# Nanobody design against a Microbacterium NIPSNAP family protein

Target, a NIPSNAP family protein from Microbacterium: MITVHLRYEIDPEQLDAFTEYGREWIRLVTKLGGTHHGYFLPSEGDSDEAFALFTFPSLAEYEAYRSASMVDPECLAAFELARRTRCIRRYERRFLTPLFS

Starting nanobody binder, numbered sequentially: QVQLVESGGGLVQAGDSLRLSCAASGRTSFLDVMAWFRQAPGKEREFVAAISLLFGKTYYADSVRGRFTISKDNAKNTVNLRMNSLKSEDTAIYYCAADSNDYYLFMGYYDEIDYWGQGTQVTVSS

Computed backbone of the complex, before any changes:
Amino acid sequence: MITVHLRYEIDPEQLDAFTEYGREWIRLVTKLGGTHHGYFLPSEGDSDEAFALFTFPSLAEYEAYRSASMVDPECLAAFELARRTRCIRRYERRFLTPLFS
Amino acid sequence: QVQLVESGGGLVQAGDSLRLSCAASGRTSFLDVMAWFRQAPGKEREFVAAISLLFGKTYYADSVRGRFTISKDNAKNTVNLRMNSLKSEDTAIYYCAADSNDYYLFMGYYDEIDYWGQGTQVTVSS
């Protein structure tokens, strides 16, 4: 099991676009074989920071997901939404071992 | 918050080989892709080669495929471009580039790429 942690730096003026991006990726990660644990949007404190977490059975299956996302029409539409709106300034990716119990 | 520093440029003869290096420093854990671009005098900047930093997959422009090899050195946070069988047409300023989203590179949205080096001159004379 490997959990992917994403830390986003977002444009707060584009929070609605980022929220739609997050809703799409919750569904798209699941479609492509992962388990999504949710997007976490700014609430208190910094208004330009958001997080997401999802899990794949292995790094190899995460790699297959990334490759599939580059040709899947729905994934491409989600990437284009982020590009067009500039809602994501940059993001960090980390790989973690999950401890669910 | 990523800095890219190119090295290895210079003057060589046609048919020679040359190795460029790009060292990345700062918050490099965000990066998905590193790439080489070049710009000849009076021409637009063009893609040369790219490498996925996580998976190691490589990509090449048609004009350099078979002659150039991109590789990464994870121990040094360095990406290298080995250029064999150099031609006068390869004369350009070579730029290292990096991005947290490989989508922009592969879809040709080069203006969206986050980080650029200052460039290193490669001159190929006959």

Every structure and outcome here is a computed prediction; binding has not been measured.

## Round 1: What do the binder swaps D32V and Y103F do?

Prediction: The modelled interaction gets weaker, so the starting design remains the running best. In that design, CDR1's D32 forms salt bridges with target R66 and R93 and a hydrogen bond with target Y91. CDR3's Y103 rests on target F79 and hydrogen-bonds to target E80. The swaps remove the carboxylate and hydroxyl, a likely cost, though the variant cannot be placed reliably.

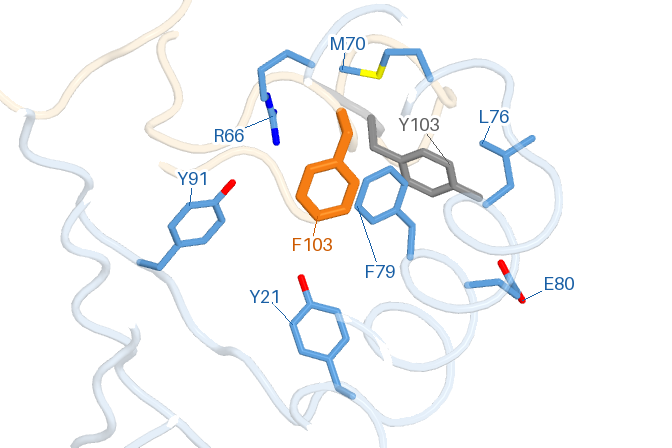
Y103F near target F79 and E80, with the old side chain gray, the new one orange and target residues blue. Throughout, dashed lines are the polar contacts of just the one model drawn; the text goes by what most predictions agree on, which may be fewer bonds.

## Round 2: How do F30Y, S100K and Y109F fare?

Prediction: The modelled interaction weakens. Beforehand, F30 in CDR1 lies against target E92, while in CDR3, S100's backbone hydrogen-bonds to target Y91 and Y109 leans on target R83. Lysine may suit this arginine-rich surface poorly, but the variant's position is uncertain.

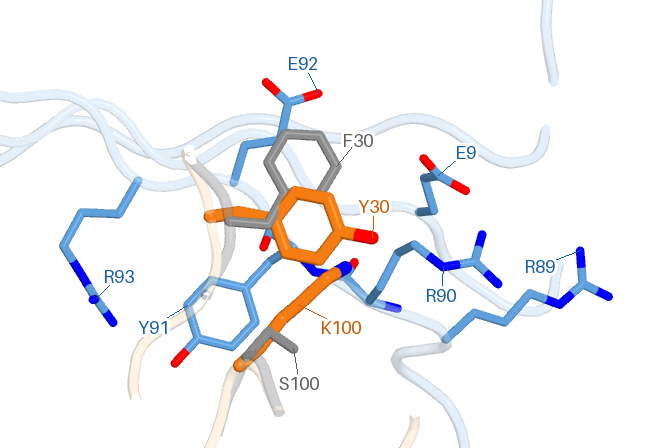
F30Y and S100K, overlaid on the earlier pose, near target Y91 and E92.

## Round 3: What follows from F30M and D32T?

Prediction: This pair weakens the modelled interaction. No dependable pose emerges, but methionine removes the ring beside target E92, and threonine cannot keep D32's salt bridges to target R66 and R93.

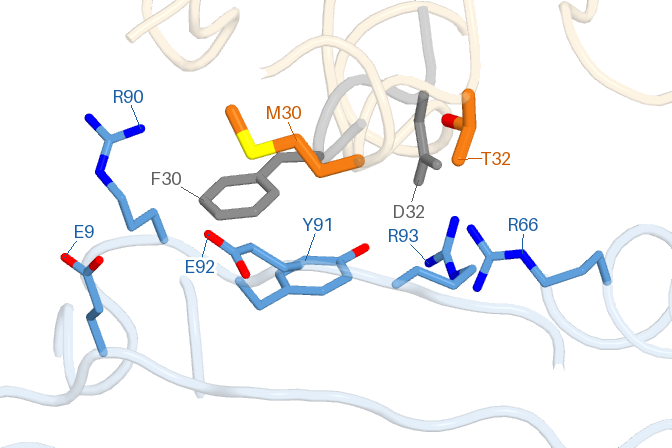
F30M and D32T near target R66, E92 and R93.

## Round 4: What happens with S29R and M107Y?

Prediction: The modelled interaction gets stronger, making this the running best. In CDR3, M107 has no consistent partner, whereas Y107 lies against target M70 and L76 and hydrogen-bonds to that methionine's backbone. Binder D102 also gains contact with target M70. In CDR1, S29 grazes target R93, while R29 sits near the like charge of target R94, so the tyrosine seems the likelier contributor.

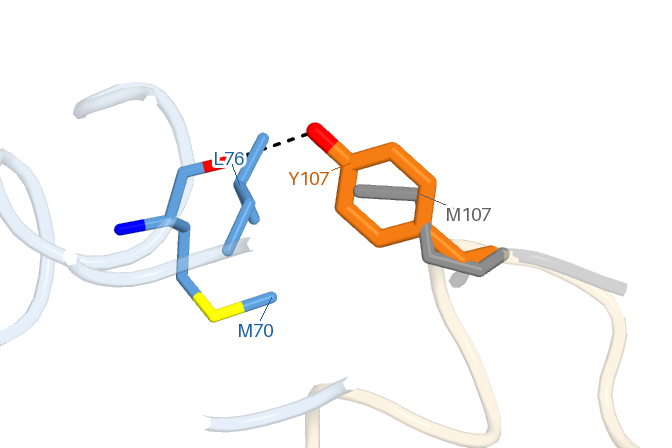
M107Y beside target M70 and L76.

## Round 5: What do D32N and Y103I change?

Prediction: The modelled interaction is weaker than the running best's. Neutral N32 loses both salt bridges and only brushes target R93. I103 still meets target M70 and F79 but gives up target L76 and the hydrogen bond to target E80. New links from binder D102 to target R93 and binder Y109 to target E80 apparently fail to compensate.

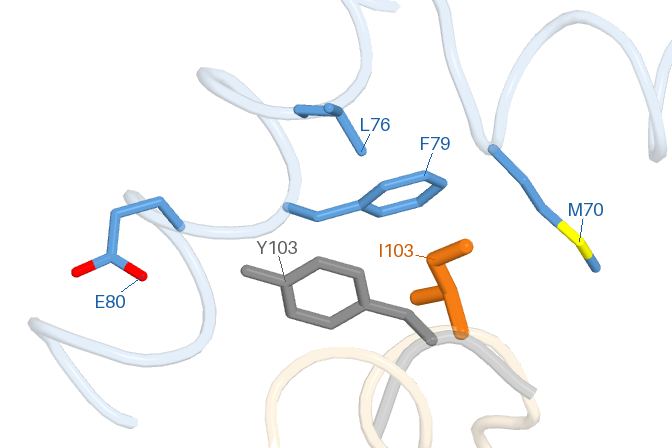
Y103I among target M70, L76, F79 and E80.

## Round 6: How do F30D, Y103N and Y104G play out?

Prediction: The modelled interaction becomes much weaker. The swaps strip away rings that cover target E92, the target's M70/L76/F79 patch and, for CDR3's Y104, target R83. D30 might also repel target E92, though there is no trustworthy pose to check.

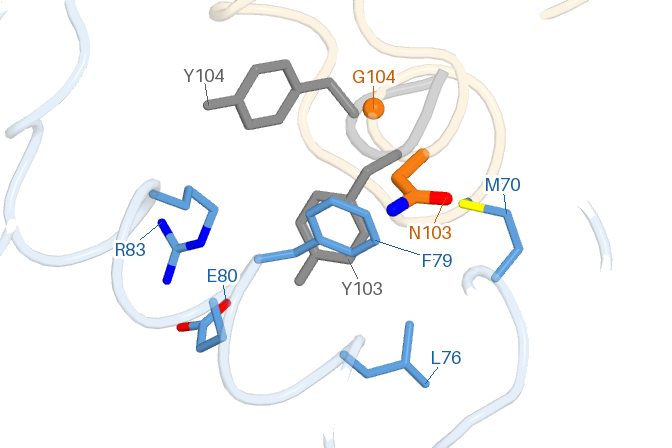
Y103N and Y104G, overlaid on the earlier pose, near target F79, E80 and R83.

## Round 7: What comes of F30Y and L54I?

Prediction: The modelled interaction is essentially unchanged, and the running best stays. Y30 meets target E92 as F30 does. In CDR2, I54 keeps target F95 but loses target L59 and Y62. The apparent tolerance of F30Y points toward S100K or Y109F as the trouble in round 2.

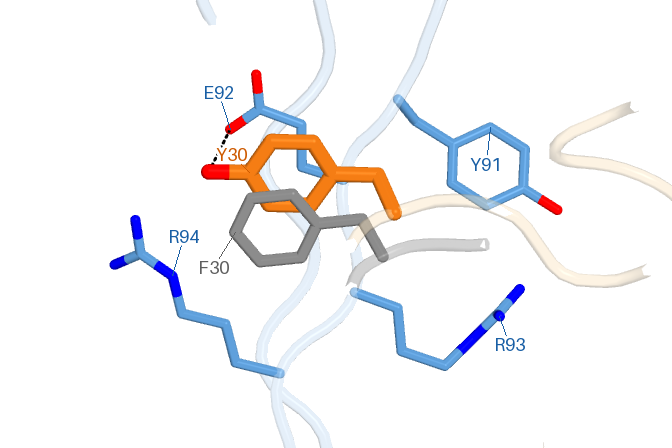
F30Y beside target Y91, E92 and R93.

## Round 8: What do F30L, D32N and Y109I do?

Prediction: Together they weaken the modelled interaction. L30 and I109 retain contact with target E92 and R83, respectively, but N32 replaces the salt bridges with a hydrogen bond to target R93. Binder Y103 and Y107 also lose their hydrogen bonds. The missing charge is again a plausible cause.

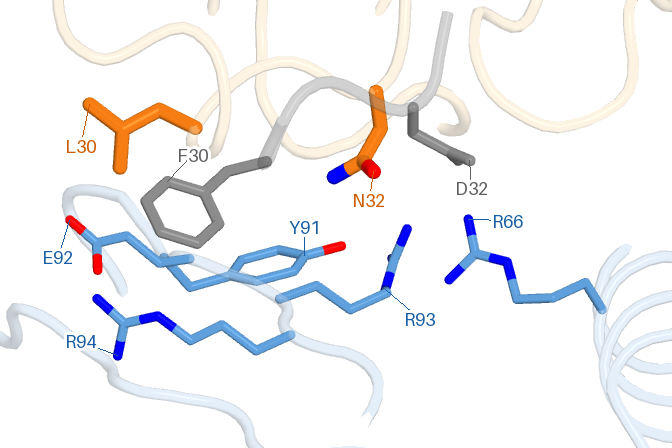
F30L and D32N near target R66, E92 and R93.

## Round 9: How do F55P, Y109D and Y115F fare?

Prediction: The modelled interaction weakens sharply. In the running best, CDR2's F55 lies along target Y62, E63 and R66, Y109 meets target R83, and CDR3's Y115 skims target R90. The variant's placement is unresolved, but it loses two aromatic rings, and proline may distort CDR2.

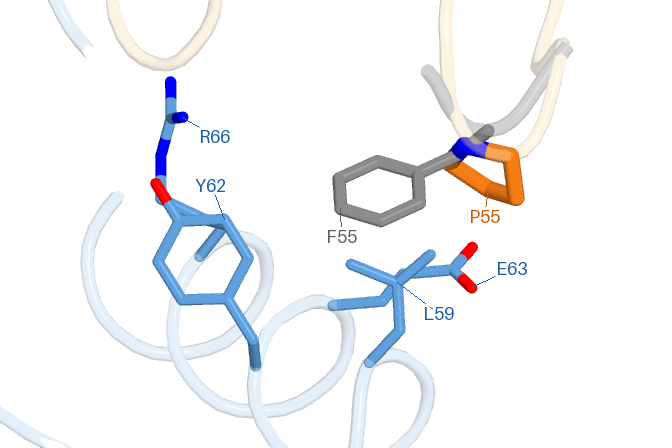
F55P, overlaid on the earlier pose, near target Y62, E63 and R66.

## Round 10: What follows from F30W, S52G and N101F?

Prediction: The modelled interaction gets much stronger, and all three swaps join the running best. W30 reaches beyond target E92 to the target's strand residues E9, R90 and Y91. In CDR3, N101 only grazes target F79 and Y91, whereas F101 settles against target I88 and Y91. Position 52 in CDR2 has no lasting contact either way. Broader aromatic packing probably explains the gain, though no swap is tested alone.

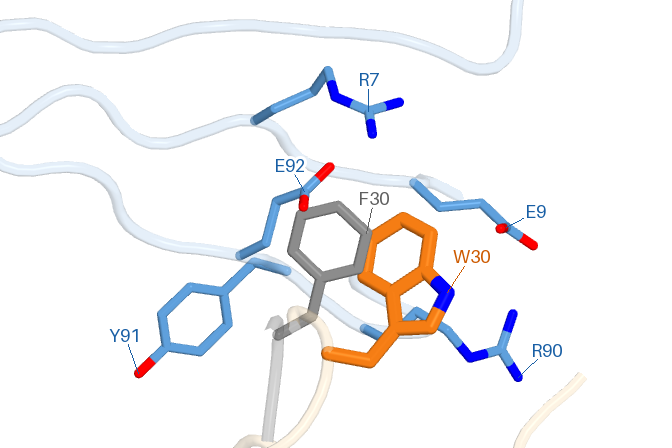
F30W, with the old binder overlaid on the new pose, near target E9, R90, Y91 and E92.

## Round 11: What happens with F101W and Y109R?

Prediction: A much weaker modelled interaction results. W101 keeps its partners and adds target A82, but binder R29 and W30 lose some packing. R109 still touches target R83, yet brings positive charge close to target R83 and R86. Repulsion, the larger ring or both could be responsible.

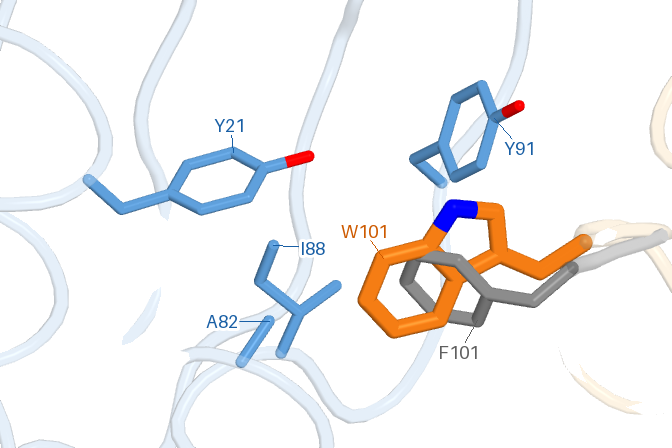
F101W among target A82, I88 and Y91.

## Round 12: What do F55L, S100H and Y103G change?

Prediction: The modelled interaction gets far weaker. The binder shifts, with L55 keeping target L59, Y62 and E63 and adding target F95. H100 loses serine's hydrogen bonds to target Y91, and G103 retains only a faint touch on target F79. These CDR3 losses look like the main cost.

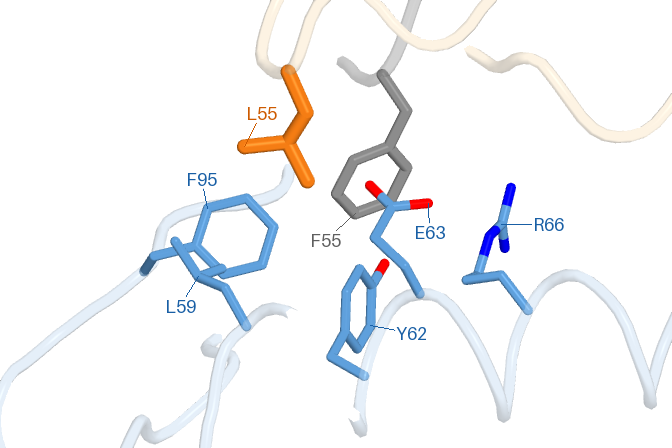
F55L near target L59, Y62, E63 and F95.

## Round 13: How do F55L, F106L and E112I play out?

Prediction: They greatly weaken the modelled interaction. This time L55 keeps only target E63, losing target L59 and Y62. In CDR3, L106 meets target M70 as F106 does. Further along that loop, I112 touches target R83 and R86 but cannot replace E112's salt bridges to them. Lost charge pairing and thinner packing may both matter.

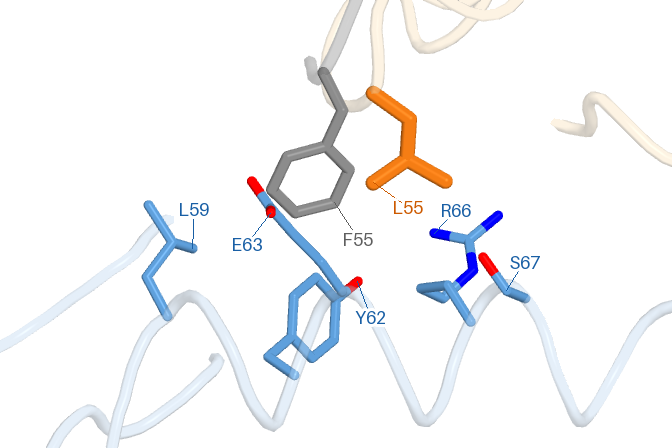
F55L beside target L59, Y62 and E63.

## Round 14: What comes of L54Y, F101I and Y115H?

Prediction: The modelled interaction is far weaker. Y54 keeps target F95 and adds a hydrogen bond to target R93's backbone. However, I101 loses target I88, H115 loses tyrosine's hydrogen bond to target R90, and binder D32's salt bridge to target R66 disappears. The losses seem to outweigh the new bond.

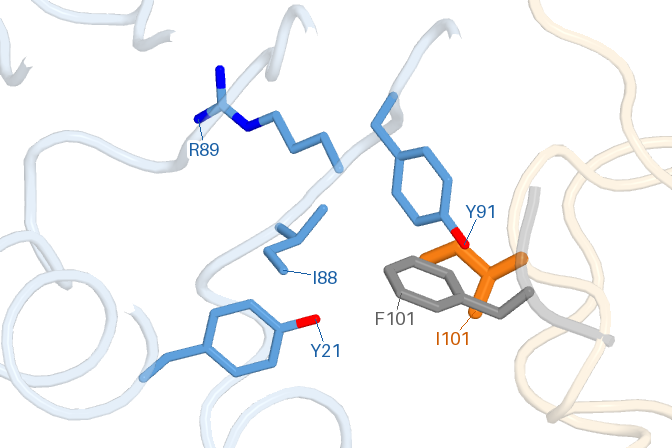
F101I near target I88 and Y91.

## Round 15: What do R29S and D102A do?

Prediction: The modelled interaction strengthens, and both swaps carry forward. Restored S29 hydrogen-bonds to target E92 and removes a positive charge beside target R94. In CDR3, A102 gives up a salt bridge to target R66 and scarcely reaches target M70. That bridge appears dispensable, perhaps because binder D32 already pairs with the same arginine.

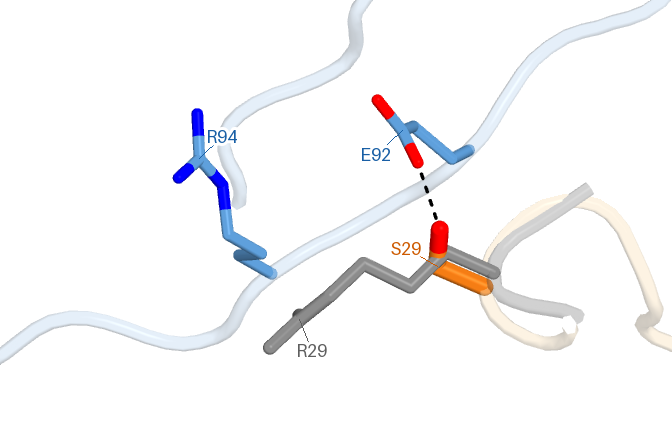
R29S beside target E92 and R94.

## Round 16: How do L105I, F106L and E112D fare?

Prediction: These CDR3 swaps give a stronger modelled interaction and a new running best. Position 105 still has no regular partner, L106 keeps target M70, and the shorter D112 preserves the salt bridges to target R83 and R86. Their own contacts do not explain the gain. The loop may settle differently, since binder F101 now also reaches target F79 and A82.

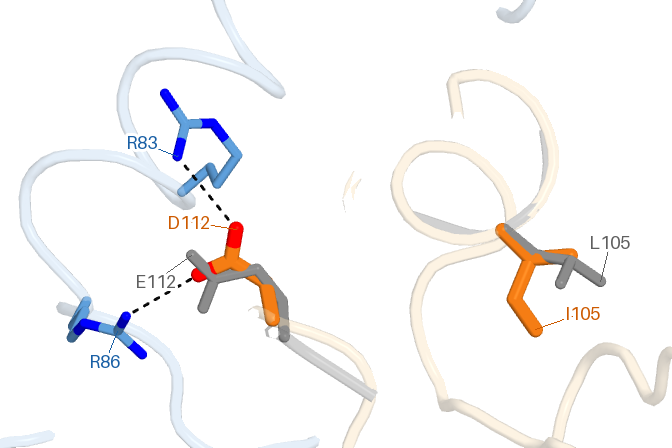
E112D and L105I with target R83 and R86.

## Round 17: What follows from W30V, S100Y and Y103L?

Prediction: The modelled interaction weakens greatly. V30 loses target R90 and Y91, while L103 loses target L76 and E80 but picks up target M70. Y100 makes hydrogen bonds to the backbone of target I88 and R89, yet binder F101 loses target F79 and A82. Bulk at position 100 may disturb its neighbour, compounding the loss of two rings.

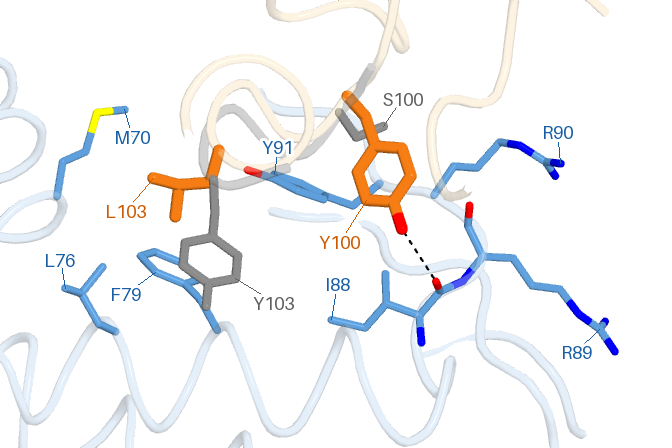
Y103L and S100Y near target F79, I88, R89 and Y91.

## What this target wants from a binder

The overall best design carries F30W, S52G, N101F, D102A, L105I, F106L, M107Y and E112D. Its interface is confidently predicted, and its modelled interaction is much stronger than the starting design's.

Final sequence: QVQLVESGGGLVQAGDSLRLSCAASGRTSWLDVMAWFRQAPGKEREFVAAIGLLFGKTYYADSVRGRFTISKDNAKNTVNLRMNSLKSEDTAIYYCAADSFAYYILYGYYDDIDYWGQGTQVTVSS

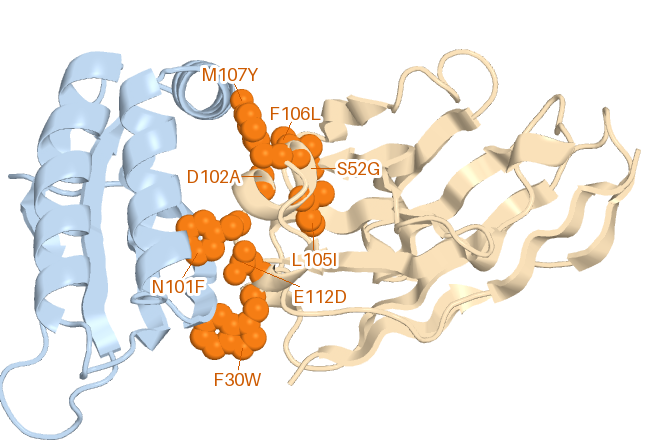
The final complex, with the target pale blue, the binder pale orange and side chains that differ from the start as orange spheres.

Because swaps always come in groups, each position's role is an inference. The predictions favor acids facing the target's arginines: binder D32 for target R66 and R93, and aspartate or glutamate at binder position 112 for target R83 and R86.

They also favor broad aromatic packing. Binder W30 covers the target strand from R90 to E92, and binder F55 lies on the target helix at L59, Y62 and E63. Binder F101 sits among target F79, A82, I88 and Y91. Binder Y103 and Y107 combine packing around target L76 with hydrogen bonds to target E80 and the backbone of target M70, respectively.

On the binder, the predictions favor keeping a small serine at 100 and avoiding positive charge at 29 or 109, neutral residues at 32 or 112, and loss of the rings at 55, 101 or 103.